# A nanobody against a GYD domain-containing protein

The target was a GYD domain-containing protein from Amycolatopsis.

Target sequence: MPTYRVLVRGKFDRPTEAVRAKLLANAGAADLVFSETGALAYSRHLGGFSYRVVVEVEAGEDATQRAHDQAELMAMELLEREGYPYRDLTVSSTCMDDVKVNRR

Starting nanobody, numbered sequentially along its chain: DVQLVESGGGLVQPGGSLRLSCAASGDISSIALMGWYRQAPGKQRELVATIFRSGSTFYADSVKGRFTISRDNAKNTVYLQMNSLRPEDTAVYYCNARKRTRSGRFISYWGQGTLVTVSS

The two are predicted to dock like this:
Amino acid sequence: MPTYRVLVRGKFDRPTEAVRAKLLANAGAADLVFSETGALAYSRHLGGFSYRVVVEVEAGEDATQRAHDQAELMAMELLEREGYPYRDLTVSSTCMDDVKVNRR
Amino acid sequence: DVQLVESGGGLVQPGGSLRLSCAASGDISSIALMGWYRQAPGKQRELVATIFRSGSTFYADSVKGRFTISRDNAKNTVYLQMNSLRPEDTAVYYCNARKRTRSGRFISYWGQGTLVTVSS
């Protein structure tokens, strides 16, 4: 099964004072490492965030889309569980099986 | 401005099957994904299955191979076929839809829930 390192980026959407306090209390706890559980990272300016996750999906022509969809869902689930309002999600990835492919 | 109407819950014996339906109406053109969640008494609500606008699907490990999510675009309806039901599948099942607005925000809509009871 191909493995993807997926980066989901987004913006916090007008968090309340209480949510901002919670975000600042948790700021700097996450590192910038891809993991199977995923990790949310953001600066103390609270403008935006990144979510880094490793996903494995079944092979096929739409494997990249499935990896992106799954990672985006995982990010949404974490953000909503924590009560963090969000918008403008974007997704990019690297397939680990393709890491050494070079164009001449 | 999105309405979700669930149906199909009920009482079934272990090993049985049920099919849940979620009909979406209203401003549905910008729905990016729909799915099913469940909540048993005393437990946190958990994701069961999701279908994306792309057609891709996701399943919780606890239901893989037993549950199937599908969509009928003509009816704006999402289905959850639940086979080989177990007592631990007993929960209120909620339909969810997530809409992406033109400003890039996400709005979540929930159905009222339909009870599934699996017992002898």

All structures and binding changes here came from computation, and none was checked by experiment.

## CDR2 and CDR3

For the first design, Thr50Phe with Ser108Glu, predicted binding deteriorated sharply against the starting nanobody, our reference. In CDR2, Phe50 rested on the target's helical Leu73 just as threonine had, so the extra bulk found no new partner. In CDR3, Ser108 had only grazed target Glu80, and glutamate placed a negative charge beside it. Crowding and repulsion were both plausible causes.

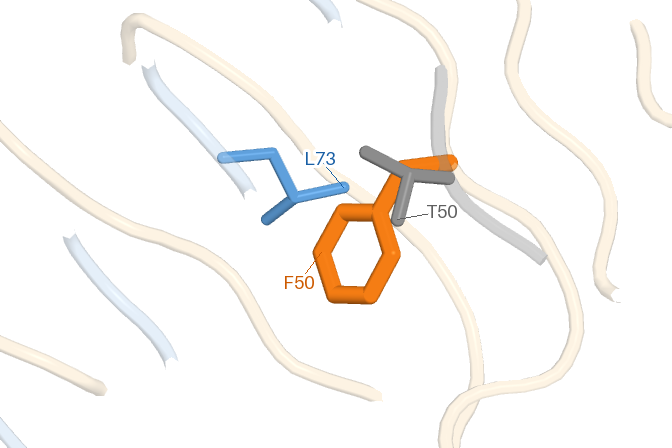
Thr50Phe beside target Leu73, with the old side chain in gray, the new one in orange and the target in blue. Here and below, any dashes link polar atoms that lie close in one sampled model; the text goes by what most predictions agree on, which may be fewer bonds.

With Arg105Thr and Phe106Trp in CDR3, affinity was expected to stay put, and the reference stood. Arg105 had formed a salt bridge with target Asp13, but near the target's positive Arg14 and Arg87. Threonine gave up attraction and repulsion together, which may have evened out. Trp106 kept phenylalanine's contacts with target Met76 and Tyr86 but missed Leu89.

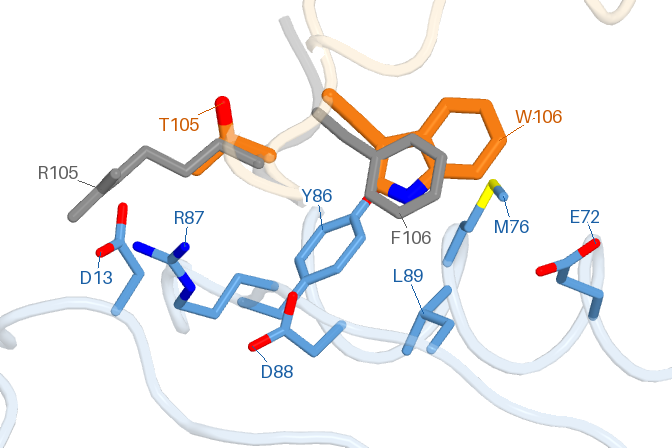
Arg105Thr and Phe106Trp near target Asp13, Met76, Tyr86, Arg87 and Leu89.

Here was the takeaway for Arg105Tyr with Phe106Ser: modelled binding fell steeply. Tyr105 lay against target Asp13 and Arg87 without a salt bridge, while little Ser106 touched Tyr86 but no longer Met76 or Leu89. Losing nonpolar contact with nothing in return may have been the cost.

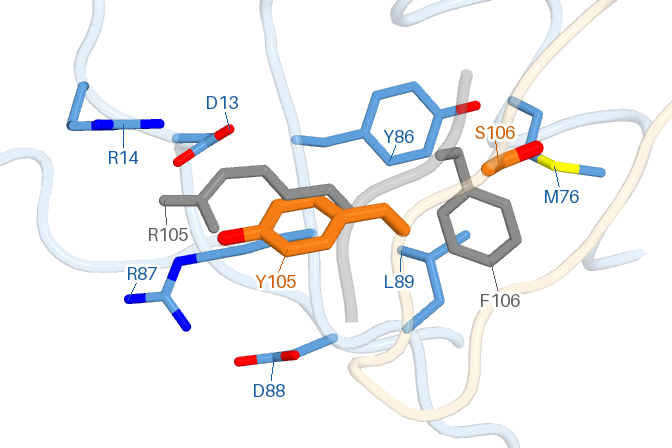
Arg105Tyr and Phe106Ser near target Asp13, Met76, Tyr86, Arg87 and Leu89.

Following Phe52Val and Ser108Ala, predicted binding was greatly reduced. The CDR2 ring of Phe52 had spanned target Asp69 and Leu73, whereas the shorter valine reached only Asp69. Since Ala108 gave up just a faint touch on target Glu80, uncovering the hydrophobic leucine seemed the likelier explanation.

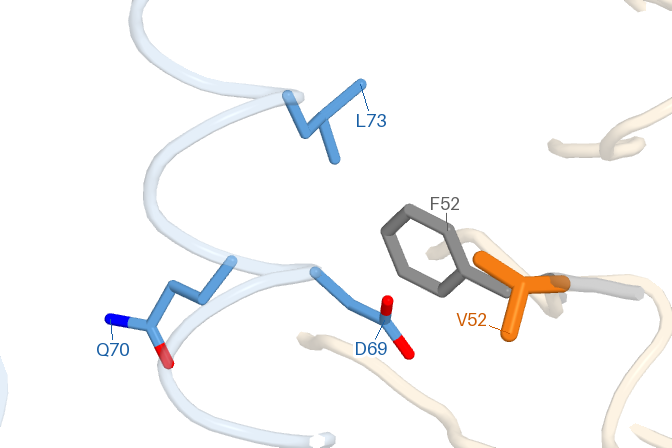
Phe52Val beside target Asp69, Gln70 and Leu73.

## CDR1 and the target's helix

Ala32Ile with Ile107Tyr appeared beneficial to binding in the model, and this design became the reference. In CDR1, Ile32 just reached target Met76, which alanine had not. Position 107 in CDR3 made no lasting contact before or after. Meanwhile, the binder's Arg98 settled against target Met76, and Phe106 against target Arg87. The changes may have helped indirectly by seating the loops, though neither could be credited alone.

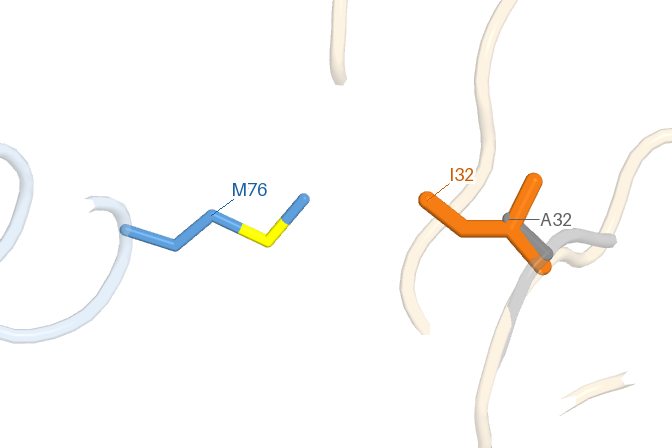
Ala32Ile beside target Met76.

For the design with Ile32Gln, Thr50Phe and Ser54Phe, predicted binding deteriorated. Polar Gln32 lost the light touch on target Met76, and Phe50 again simply met Leu73. In CDR2, Ser54 had nestled against target Gln65 and hydrogen-bonded to Asp69; phenylalanine, lacking a hydroxyl, did neither. The binder's Leu33 and Leu47 picked up contacts on the helix, apparently too little to compensate.

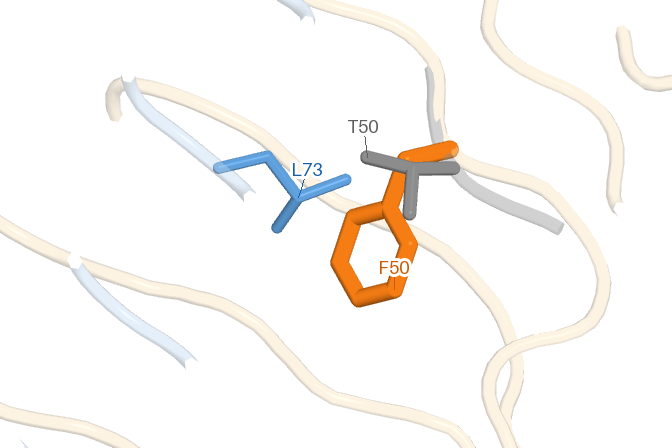
Thr50Phe beside target Leu73.

With Leu33Arg, Arg98Gln and Ser108Gly, affinity was expected to decrease. Arg98 in CDR3 had lain on target Met76 and formed salt bridges with Glu77 and Glu80. Neutral glutamine only brushed Glu80 and Tyr86, suggesting that this acidic patch favored a positive partner. In CDR1, Arg33 pressed on target Leu73 more firmly than leucine had, but the binder's Thr50 lost its contact there, and Gly108 touched nothing.

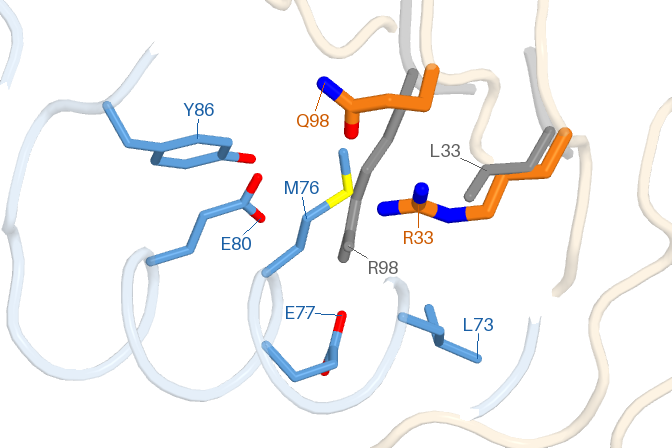
Leu33Arg and Arg98Gln near target Leu73, Met76, Glu77 and Glu80.

## The target's loop at Arg87 and Asp88, and the helix near Gln65

The takeaway for Ser54Lys, Ser103Phe and Gly104Val was weaker modelled binding. Lys54 lost the hydrogen bond to target Asp69, despite its complementary charge. In CDR3, Phe103 lost serine's hydrogen bond with target Arg87, which involved the backbone. Val104 kept glycine's backbone pairing with target Asp88 and added side-chain contact, but the binder's Arg98 and Arg105 slipped off target Met76 and Arg87, respectively.

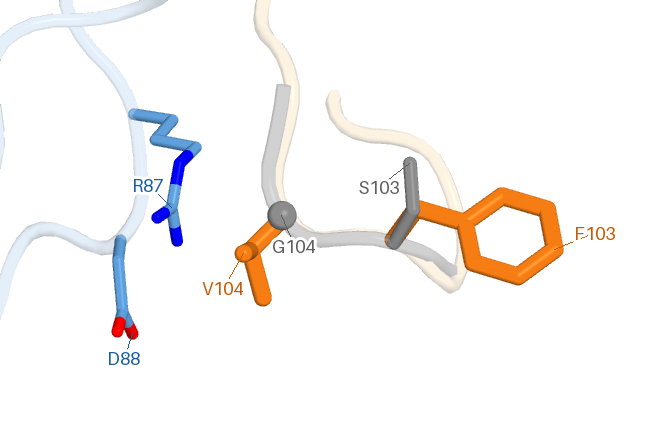
Ser103Phe and Gly104Val beside target Arg87 and Asp88.

Following Ser54Phe, Ser103Arg and Arg105Gly, predicted binding was much reduced. Phe54 again left target Asp69 unpartnered, Arg103 merely skimmed target Arg87 and Asp88, and Gly105 gave up the salt bridge to target Asp13. Because threonine had been tolerated at 105 alongside Trp106, that bridge alone seemed unlikely to explain the drop.

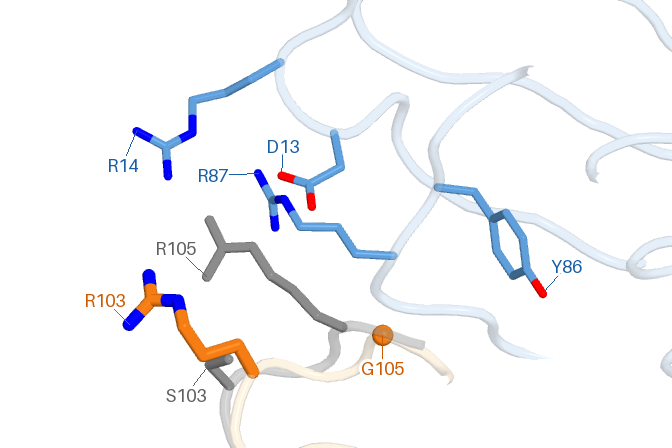
Ser103Arg and Arg105Gly near target Asp13, Arg14, Tyr86 and Arg87.

Leu33Pro with Ser103Arg appeared detrimental to computed binding. This time Arg103 retained the hydrogen bond to target Arg87. Pro33 still grazed target Met76 but not Leu73, and the binder's Leu47 and Phe58 also came away from that leucine. Proline's rigid backbone may have disturbed how this face of the nanobody sat.

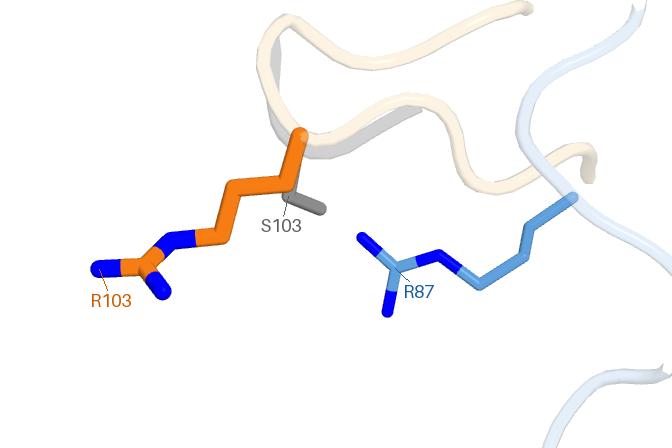
Ser103Arg beside target Arg87.

For the Ser54Glu and Gly104Pro design, predicted binding deteriorated severely. Glu54 traded serine's contacts for a salt bridge with target Arg66. Proline has no backbone NH to donate, and the pairing of position 104 with target Asp88 disappeared. The nanobody shifted, and although its Arg100 found target Asp69, its Tyr37, Leu47 and Ser56 lost their packing on target Glu77, Leu73 and Arg66, respectively.

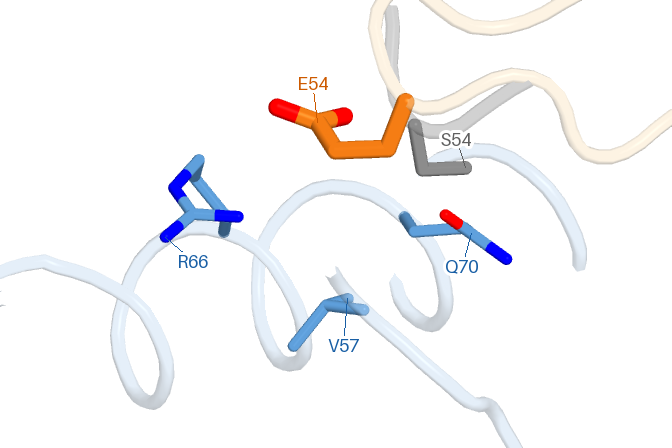
Ser54Glu near target Arg66 and Gln70, with the old binder laid onto the new pose.

## The helix's acidic residues and the neighboring loop

With Phe52Trp and Arg98Ala, affinity was expected to fall. The nanobody adopted a different pose, with Trp52 leaving target Asp69 and Leu73 for Met76, Glu77 and Glu80. Arg98 had occupied that very patch, and alanine could form none of its salt bridges. Either the larger ring or the missing charge could have prompted the move.

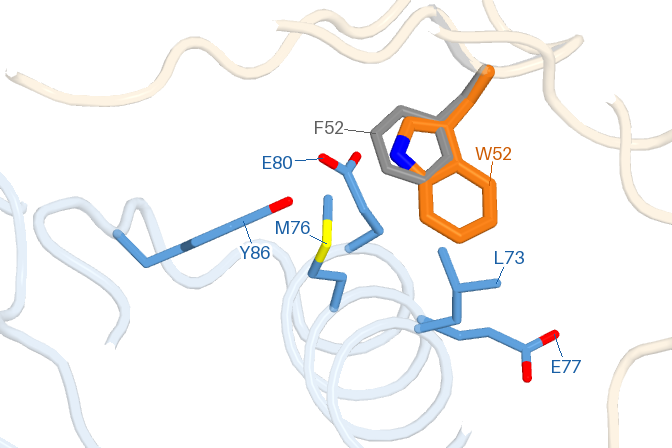
Phe52Trp near target Met76, Glu77 and Glu80, with the old binder laid onto the new pose.

For Ile32Thr, Arg100Ile and Phe106Trp, the takeaway was a decline in modelled binding. Thr32 no longer reached target Met76, and Ile100 in CDR3 could not replace arginine's salt bridge to target Glu72. Trp106 kept most of phenylalanine's partners, missing target Arg87. Since tryptophan had been tolerated earlier, suspicion fell more on the other changes.

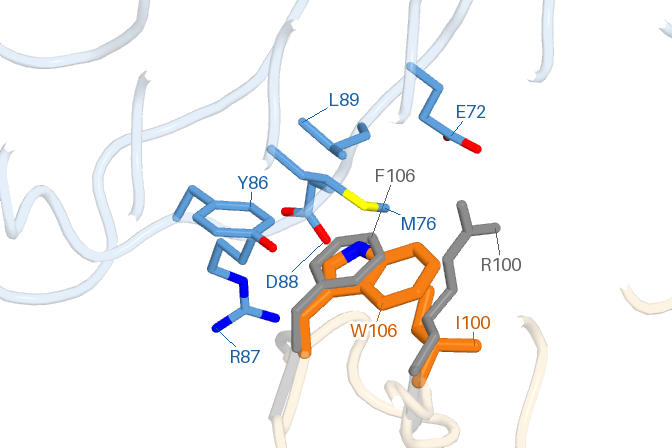
Arg100Ile and Phe106Trp near target Glu72, Met76, Tyr86, Arg87 and Leu89.

Following Arg102Ser and Ser108Thr, predicted binding was essentially unaltered, so neither change was carried forward. Position 102 in CDR3 had no steady partner either way. Thr108 turned a faint touch on target Glu80 into a hydrogen bond, and the binder's Arg100 gained one to the backbone of target Leu89. The contacts did not explain why this brought no benefit.

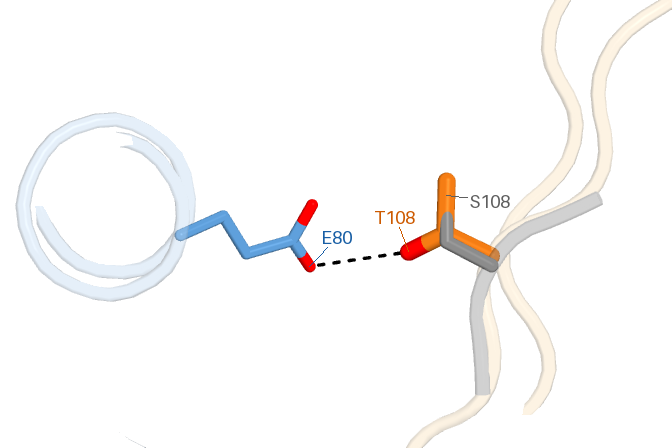
Ser108Thr beside target Glu80.

Ser56Glu with Gly104Ser appeared harmful to computed binding. In CDR2, Ser56 had rested on target Arg66 and hydrogen-bonded to Asp69. Glutamate gained a salt bridge to Arg66, but lost that hydrogen bond and approached the target's negative Asp62. Ser104 added contacts with target Asp88, while the binder's Phe58 left target Leu73. On balance, a hydroxyl seemed to suit position 56 better than an acid.

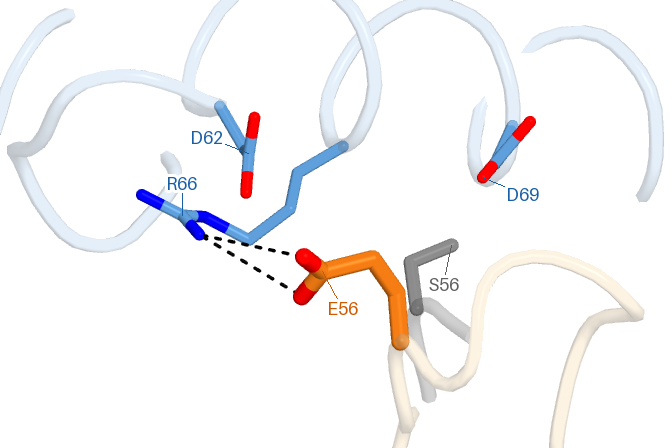
Ser56Glu among target Asp62, Arg66 and Asp69.

For the design with Ser56Thr, Ser103Ala and Phe106Gly, predicted binding improved, making it the reference. Thr56 kept serine's contacts, including the hydrogen bond to target Asp69, and also reached Gln65. Ala103 lost the bond to target Arg87. Gly106 surrendered the ring's packing but paired backbone to backbone with target Tyr86. Glycine's flexibility may have allowed this, since serine had made no such bond.

Around these changes, the binder's Ile32 closed onto target Met76 and Ser108 hydrogen-bonded to target Glu80. Binder Arg98 gained target Leu73 but lost its bridge to Glu77, and binder Leu47 and Phe58 let go of Leu73. No single change could be credited.

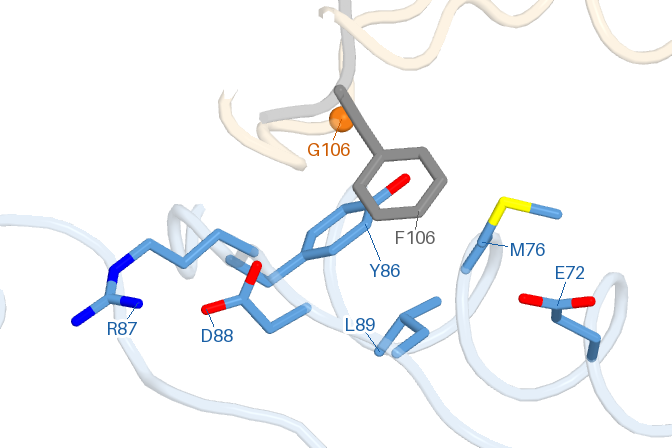
Phe106Gly near target Met76, Tyr86, Arg87 and Leu89.

## What this target wants from a binder

That last design was the best overall, carrying Ala32Ile, Ser56Thr, Ser103Ala, Phe106Gly and Ile107Tyr. It was predicted to bind far better than the start, with a confidently modelled interface.

Final sequence: DVQLVESGGGLVQPGGSLRLSCAASGDISSIILMGWYRQAPGKQRELVATIFRSGTTFYADSVKGRFTISRDNAKNTVYLQMNSLRPEDTAVYYCNARKRTRAGRGYSYWGQGTLVTVSS

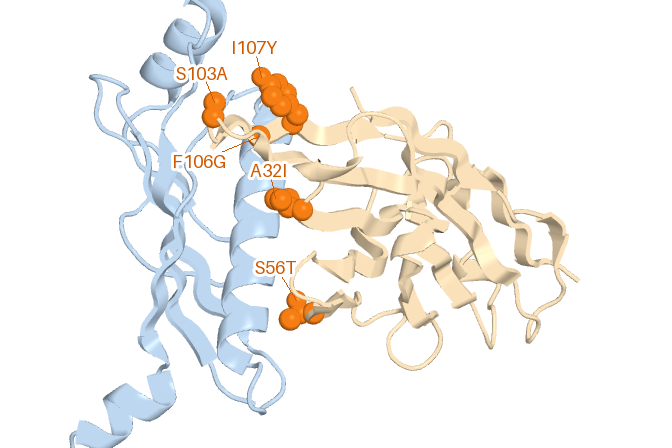
The final complex, with the target in pale blue, the binder in pale orange and the changed side chains as orange spheres.

On the helix, the predictions favored covering target Leu73 and Met76 with the binder's Ile32, compact Thr50, aromatic Phe52 and the long stem of Arg98. They favored small hydroxyl side chains at binder positions 54 and 56 for target Asp69, and arginines at 98 and 100 for target Glu80 and Glu72. Binder Tyr37 hydrogen-bonded to target Glu77, as did Ser108 and Trp110 to Glu80.

Along the target's loop, they favored backbone pairing, with binder glycines at 104 and 106 meeting target Asp88 and Tyr86. Binder Arg105 reached target Asp13 but seemed replaceable.

The designs predicted to bind less well suggested avoiding bulk at binder positions 50, 54 and 103, resizing Phe52, acids at 54, 56 or 108, proline at 33 or 104, and removing the charge at 98 or 100. Because every change came with others, each of these preferences remained an inference.